# Nanobody variants against a Staphylococcaceae transcriptional regulator

The target is a transcriptional regulator from Staphylococcaceae, possibly a single domain of it.

Target sequence: MNTQFSVSIHILTLLATEKEPVSSQYIADSINSNATLVRKICRYLRDGHYIQSSQGISGYSLSSSANEIHLGDLYQLIFSETMHFAKIHKDTNQHCHVGKNISHALDEIYSEVDTTIINKLNTYTIQSVIDHF

Starting nanobody, numbered sequentially along the chain: QVQLVESGGGLVQPGGSLRLSCAASGFTIRYYMMTWVRQAPGKGPEWIAVIFKSGRTHRTDSTKGRFTISRDNAKNTLYLQMTSLKPEDTALYYCAKGKFGPGALKYRGPGTQVTVSS

Modelled complex:
């Protein structure tokens, strides 16, 4: 489940296409979701320095150009570093040669796949998303 | 076992420079997003810089380009180059593996103190 990633792309794309700062309510309406999720994602995006808000000006704006926001870096920001693209089963039989070794082997293989996913996503930017409209 | 140890802090005059180091063990830093965070007395944590697996970096506007995050993958070490230091930069500085969620600071070092004073 990675709806947070697609919502983060939606938010950044919305901010990239609007000329004025965008309110959290407008973002929630555009996504058709609740304000709690929007605030959570915007906190990640602000802490990652993708978006900013200013005192006296309601709403959010981009801190970077749409063509400078790479999707693979965004993926890293939104997901915990402890998560692979897929789960590895645990508590295997340690008295079995395969059972005692499989978690380590899959951890290495899955880490390579994670890197491939991030590298591929980094060939796209928020501008790329706009260009696919 | 993941371990991060910061060094390079100290007392420095306004306008001075420091280079903070973060030695990592138990994992390979080039595979992870790494961050520098500071906490000034009486304030909450401020996420001041991030370096992604890609090598791209982001940093907070509050430092106005005076701070640069970098890494040396061969030494498994993260750096923060600080220049033109100001009294408001006085804080405990620590590095972290990853950034977000309830356990975001679970993998951090004990920090190194930076004090900017005449």
């Amino acid at each position: 489940m990675n709806t947070q990633f697609s919502v983060s792309i939606h938010i950044l794309t919305l901010l990239a296409t609007e000329k004025e700062p965008v309110s959290s309510q407008y973002i929630a309406d555009s996504i058709n979701s609740n304000a709690t999720l929007v605030r959570k994602i915007c906190r990640y995006l602000r802490d990652g320095h993708y978006i900013q808000s200013s005192q006296g000006i309601s709403g959010y704006s981009l801190s970077s150009s749409a063509n400078e926001i790479h999707l693979g870096d965004l993926y890293q920001l939104i997901f915990s570093e402890t998560m692979h693209f897929a789960k590895i089963h645990k508590d295997t039989n340690q008295h079995c040669h395969v059972g005692k070794n499989i978690s380590h082997a899959l951890d290495e293989i899955y880490s390579e796949v994670d890197t491939t996913i991030i590298n591929k996503l980094n060939t796209y930017t928020i501008q790329s998303v706009i260009d696919h409209f | 076992q993941v371990q991060l140890v910061e060094s390079g802090g100290g007392l420095v005059q306004p306008g001075g420079s420091l280079r903070l180091s973060c030695a990592a063990s138990g994992f390979t830093i080039r595979y992870y997003m790494m961050t520098w965070v500071r906490q000034a007395p009486g304030k909450g944590p401020e996420w001041i810089a991030v370096i992604f697996k890609s090598g791209r970096t982001h940093r907070t506007d509050s430092t106005k380009g005076r701070f640069t995050i970098s890494r040396d993958n061969a030494k498994n070490t993260l750096y923060l180059q600080m220049t033109s230091l100001k009294p408001e930069d006085t804080a405990l500085y620590y590095c972290a593996k990853g950034k977000f969620g309830p356990g975001a600071l679970k993998y951090r070092g004990p920090g190194t103190q930076v004090t900017v004073s005449s």

All structures and binding effects described here come from computation rather than experiment.

## 1. Y32→N, R56→Y, F100→M

Carrying Y32→N, R56→Y and F100→M, the binder forms a predicted interaction far weaker than that of the starting design. Originally, Y32 in CDR1 rests against target E81, and F100 in CDR3 against target D47 and L77. Binder R56 in CDR2 forms a salt bridge with target D73 and hydrogen bonds with H70 and N122. The variant cannot be placed reliably on the target. Losing the arginine's network is a plausible cause, but no mutation is isolated. The start remains the running best.

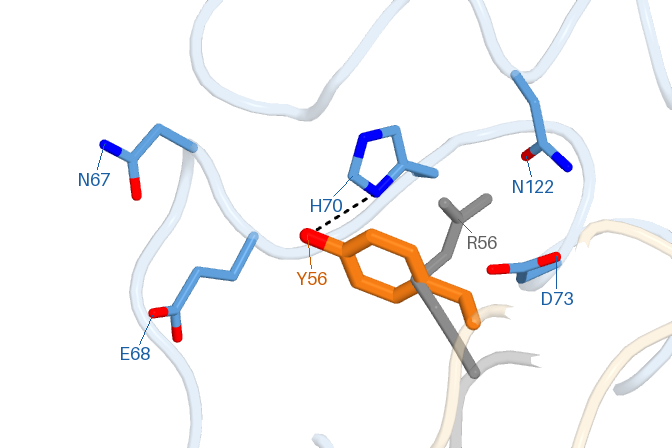
R56→Y near target N67, E68, H70, D73 and N122, with the old side chain gray, the new one orange and target residues blue. The close-ups each come from a single predicted structure, whose polar contacts are dashed; the discussion ignores those that don't recur across predictions.

## 2. S54→L, R56→S, K99→F

Scoring S54→L, R56→S and K99→F suggests much poorer predicted binding. In the running best, binder S54 and R56 both engage target D73, while K99 only grazes target L77. Leucine cannot supply the serine's side-chain hydrogen bond, and serine lacks the arginine's charge, so D73 probably loses support. No dependable pose is available to confirm this.

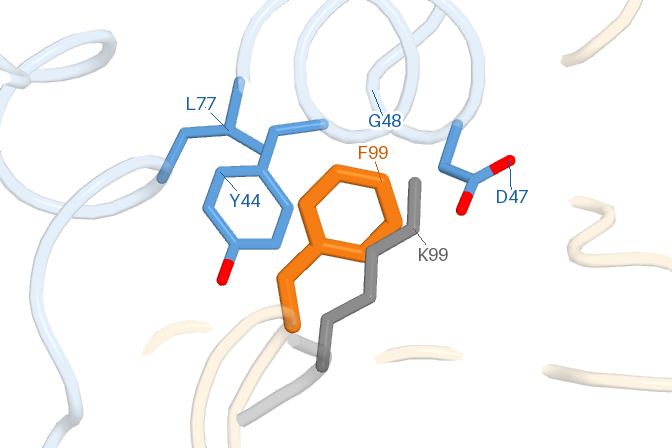
K99→F, with the variant overlaid on the earlier pose, near target Y44, D47, G48 and L77.

## 3. S54→Y, H58→K, R59→T

The variant with S54→Y, H58→K and R59→T shows far poorer modelled binding. All three sit in CDR2. Beforehand, binder S54 hydrogen-bonds to target D73, H58 bonds to the backbone of target G48 and lies against H49 and Y50, and R59 skims target H49. The variant's placement is uncertain, leaving open which mutation does the damage.

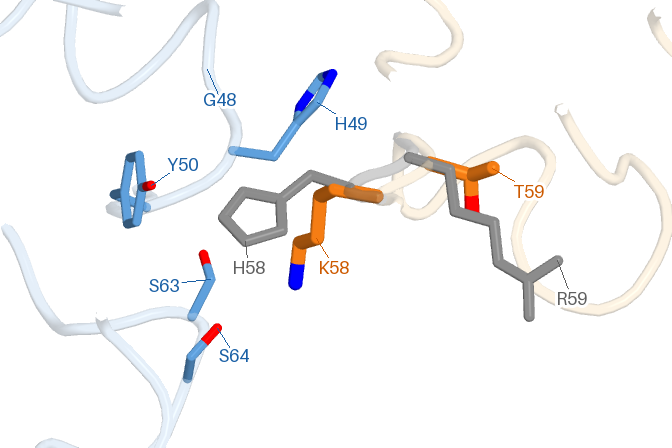
H58→K and R59→T, overlaid on the earlier pose, near target G48, H49 and Y50.

## 4. F100→V

The F100→V variant is predicted to be a far better binder than the running best. Valine keeps the phenylalanine's contacts with target D47 and L77, while binder framework residue W47 stops packing against D47. These contacts do not explain the gain, although a compact hydrophobic side chain may fit this spot more easily than a ring. F100→V is carried forward.

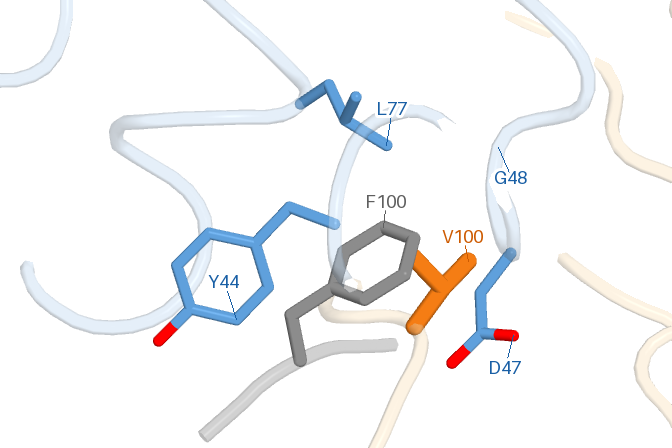
F100→V beside target Y44, D47, G48 and L77.

## 5. M33→L

With M33→L, the binder forms a computed interaction stronger than that of the running best. This CDR1 position lies against target Q76 and L77 both before and after. Elsewhere, binder W47 regains its contact with target D47, binder V100 meets target G48, and binder Y107 meets target E81. The branched, less flexible leucine may help the surrounding interface settle. M33→L is kept.

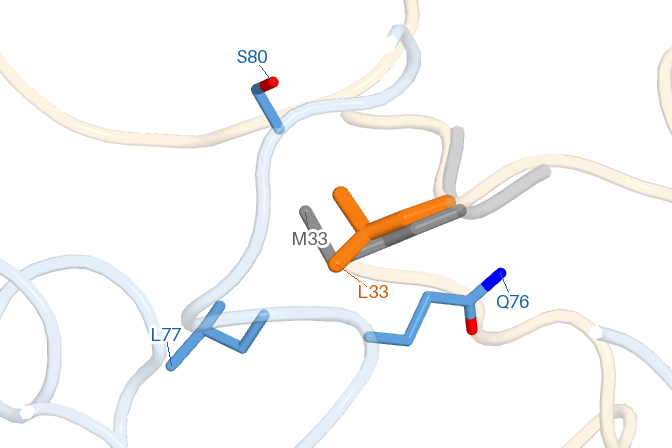
M33→L beside target Q76, L77 and S80.

## 6. L33→S

Evaluating L33→S points to much poorer predicted binding. Serine makes no lasting contact where leucine covered target Q76 and L77, and the binder adopts a different pose. Since methionine and leucine both pack here, the position appears to need nonpolar bulk that a small polar residue cannot provide. Leucine stays.

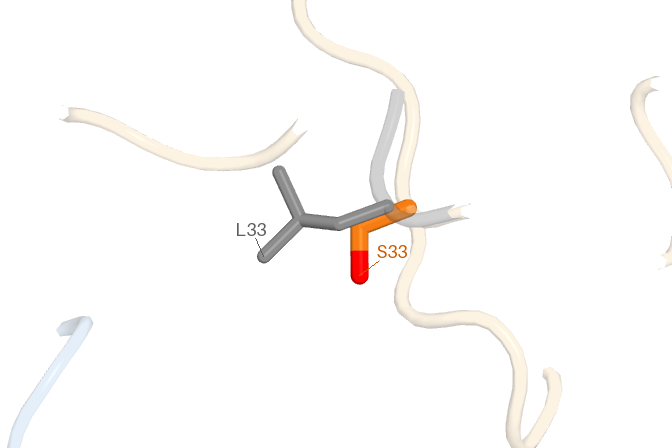
L33→S, with the old binder overlaid on the new pose and no target residue near enough to draw.

## 7. H58→N, G98→F

The variant with H58→N and G98→F shows better predicted binding. Binder N58 retains the hydrogen bond to the target G48 backbone but gives up the histidine's packing against H49 and Y50. In CDR3, G98 only brushes target F79 and E81, whereas F98 sits against target D47 and L77.

Other contacts shift too. Binder W47 and V100 release target D47, V100 gains a backbone hydrogen bond to target S80, and binder K99 replaces Y32 against target E81. The new ring plausibly adds useful packing, though the credit cannot be divided between the mutations. Both are carried forward.

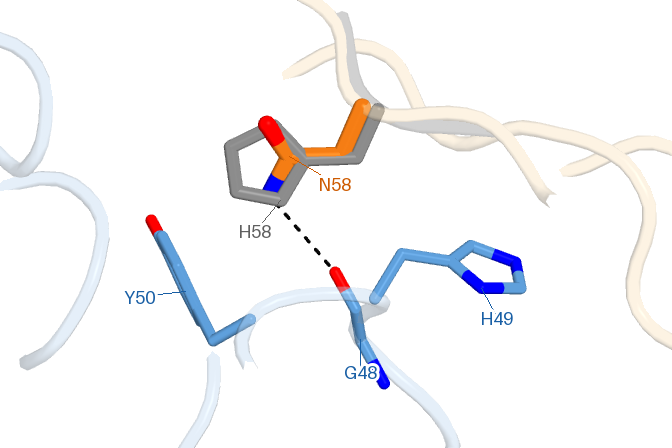
H58→N beside target G48, H49 and Y50.

## 8. P102→E

The P102→E variant is expected to be a far worse binder than the running best. P102 in CDR3 has no persistent target contact, but glutamate puts a negative charge near target E81. Binder W47 also loses its backbone hydrogen bond to target H49. Charge repulsion is a likely cause, and removing proline may additionally loosen the loop. The mutation is dropped.

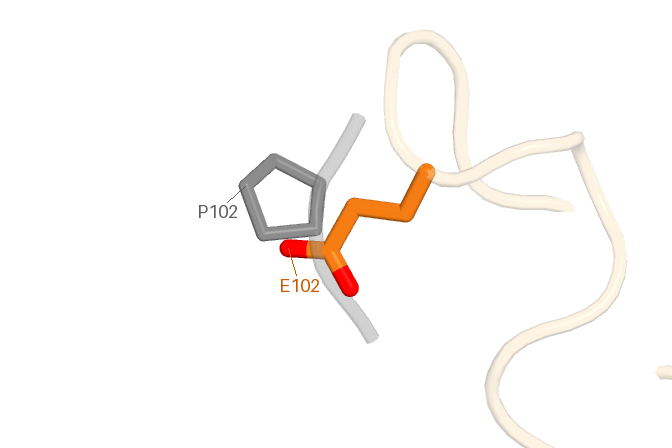
P102→E, with no target residue close enough to be drawn.

## 9. F52→N

Carrying F52→N, the binder forms a modelled interaction far weaker than that of the running best. The CDR2 ring lies against target Y50 and D73. Asparagine instead hydrogen-bonds to D73 and touches Q76, leaving Y50 behind. Binder S54 switches its hydrogen bond from target D73 to Q76, R56 loses its bond to target N122, and V100 leaves target L77. New packing by binder L33 and K53 does not compensate. The ring seems both to cover Y50 and to keep its polar neighbours aligned, and it is retained.

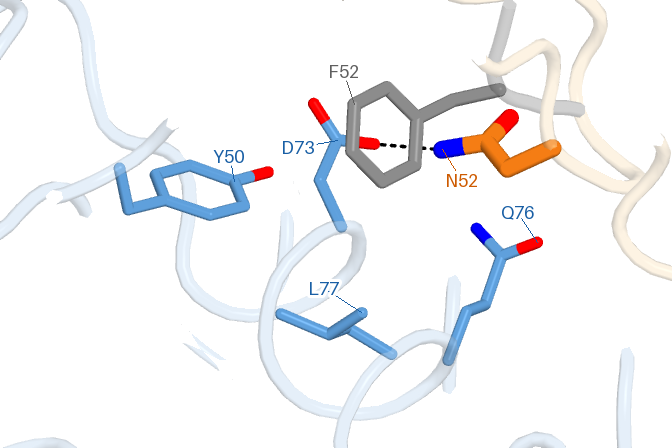
F52→N beside target Y50, D73, Q76 and L77.

## 10. R56→L, R59→T

Scoring R56→L with R59→T suggests far poorer computed binding. Leucine can reproduce neither the arginine's salt bridge to target D73 nor its hydrogen bonds to target H70 and N122, and no trustworthy pose emerges. Because binder R59 has only a glancing contact with target H49, R56→L is the likelier cause, though it is not tested alone. Neither mutation is kept.

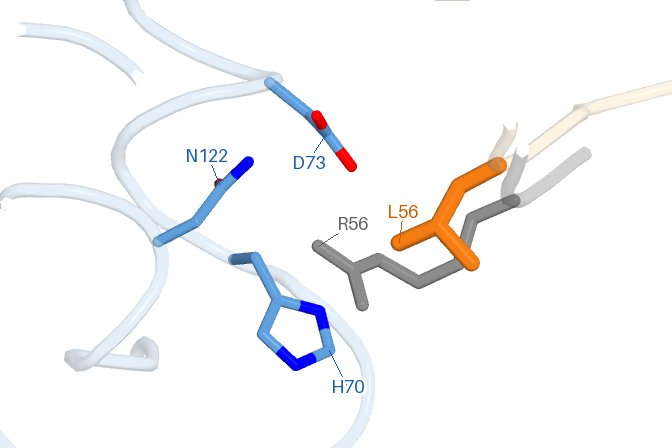
R56→L near target H70, D73 and N122.

## 11. R56→S, F98→H, V100→Y

The variant with R56→S, F98→H and V100→Y shows much poorer predicted binding. Binder S56 hydrogen-bonds to target D73 but lacks the salt bridge and the links to H70 and N122. Binder H98 makes only faint contacts where phenylalanine packed against target D47 and L77. Binder Y100 still touches target Y44 and L77, reaches I78 and bonds to the L77 and I78 backbones, but the bond to S80 is gone. Its added contacts do not rescue the combination, and the running best stands.

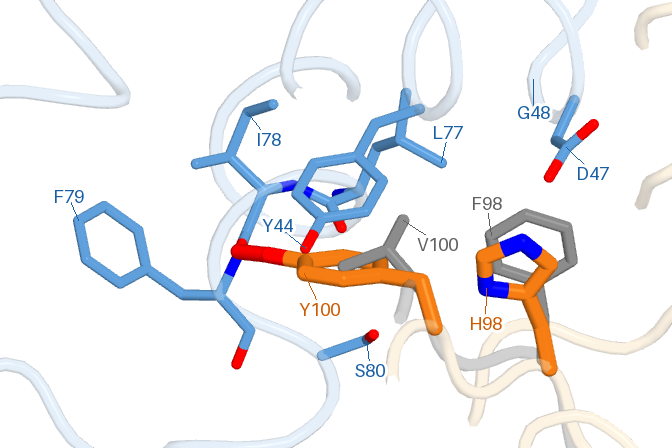
V100→Y and F98→H near target Y44, D47, L77, I78 and S80.

## 12. F52→S, V100→N

With F52→S and V100→N, the variant is predicted to be a far worse binder than the running best. Polar side chains replace both the ring against target Y50 and D73 and the valine against target Y44 and L77. The complex cannot be modelled with confidence, but losing hydrophobic packing in two loops is a reasonable explanation. Both mutations are discarded.

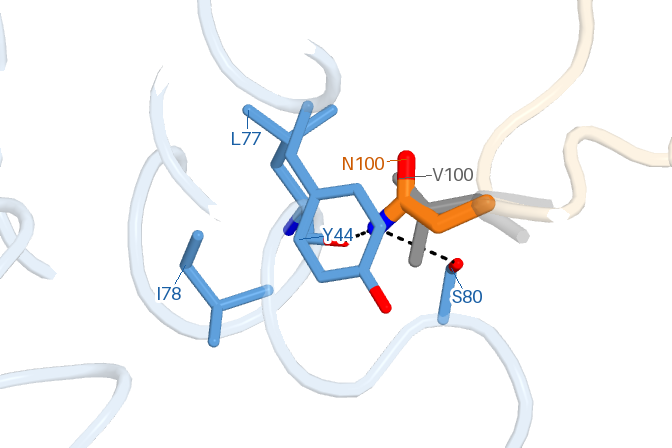
V100→N near target Y44, L77, I78 and S80.

## 13. K53→Y, K99→V, G103→N

Carrying K53→Y, K99→V and G103→N, the binder forms a predicted interaction stronger than that of the running best. Y53 in CDR2 keeps the lysine's backbone hydrogen bond to target Q76 and its contact with T115. In CDR3, V99 still lies against target E81, which N103 now grazes where glycine made no steady contact. Binder Y31 gains packing against target T115. The two tyrosines may cover that patch more fully, but the contacts change little and no mutation can be singled out. All three are carried forward.

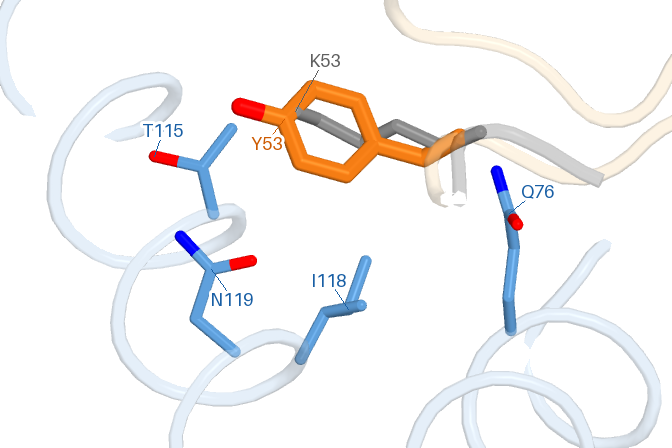
K53→Y beside target Q76, T115, I118 and N119.

## 14. Y31→N, F52→K, V100→F

Evaluating Y31→N, F52→K and V100→F indicates much poorer modelled binding. N31 in CDR1 preserves the backbone bond to target Q76 but loses T115. Binder K52 touches target D73 without forming a salt bridge and no longer covers Y50. Binder F100 adds target L45 and I78 to the valine's packing partners but loses the bond to S80. The result agrees with the single mutations that favor phenylalanine at 52 and valine at 100. The running best is unchanged.

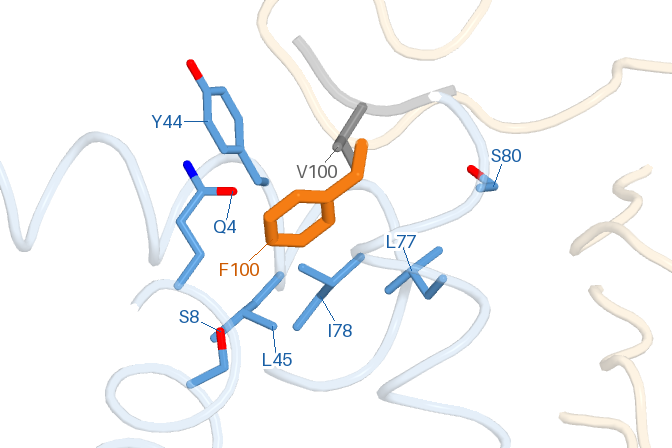
V100→F near target Y44, L45, L77, I78 and S80.

## 15. Y31→Q, N58→Y, F98→L

The variant with Y31→Q, N58→Y and F98→L shows poorer computed binding. Binder Q31 loses the bond to target Q76 and the packing against T115, and binder L98 only skims target D47, L77 and S80. Binder Y58 lies against target H49 and Y50 and bonds to the backbone of E68 instead of G48. Binder F52 gains contact with target Q76, while W47 loses its bond to target H49. The thinner contacts at 31 and 98 may outweigh the additions. None of these mutations is kept.

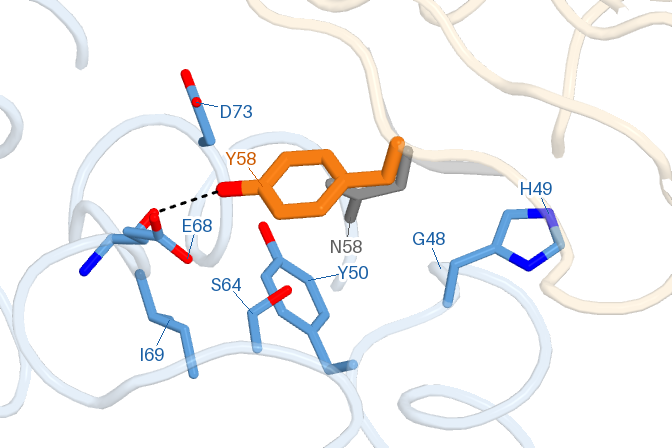
N58→Y near target G48, H49, Y50 and E68.

## Overall best design

Variant 13 is the overall best and is predicted to bind far better than the start, with a confidently modelled interface. It carries M33→L, K53→Y, H58→N, G98→F, K99→V, F100→V and G103→N.

Final sequence: QVQLVESGGGLVQPGGSLRLSCAASGFTIRYYLMTWVRQAPGKGPEWIAVIFYSGRTNRTDSTKGRFTISRDNAKNTLYLQMTSLKPEDTALYYCAKFVVGPNALKYRGPGTQVTVSS

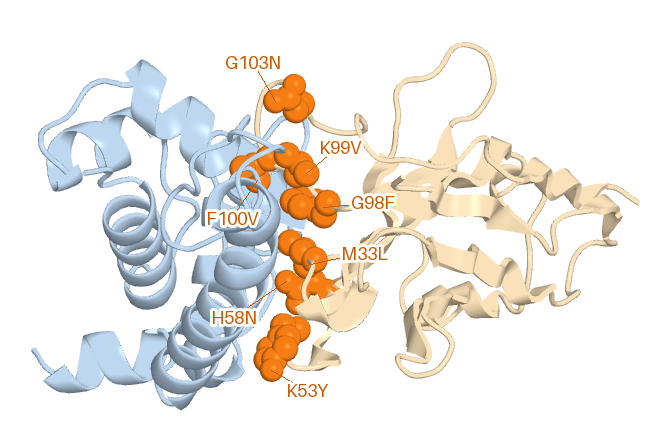
The whole final complex, with the target pale blue, the binder pale orange and side chains that differ from the start as orange spheres.

## What this target wants from a binder

The predictions favor well-sized hydrophobic side chains around target L77: leucine at binder position 33, valine at 100 and, on evidence from combined mutations only, phenylalanine at 98. In CDR2 they favor F52 against target Y50, with S54 and R56 engaging target D73. Every variant that replaces R56 is predicted to bind far worse, although each carries other mutations.

Supporting contacts come from binder Y31 and Y53 at target Q76 and T115, binder V99 at target E81, and hydrogen bonds from binder N58 and the W47 backbone to target G48 and H49, respectively.

The predictions disfavor small polar residues at binder positions 33 and 52, a large ring at 100, and an acidic residue at 102 near target E81. Extra contacts alone do not ensure better predicted binding.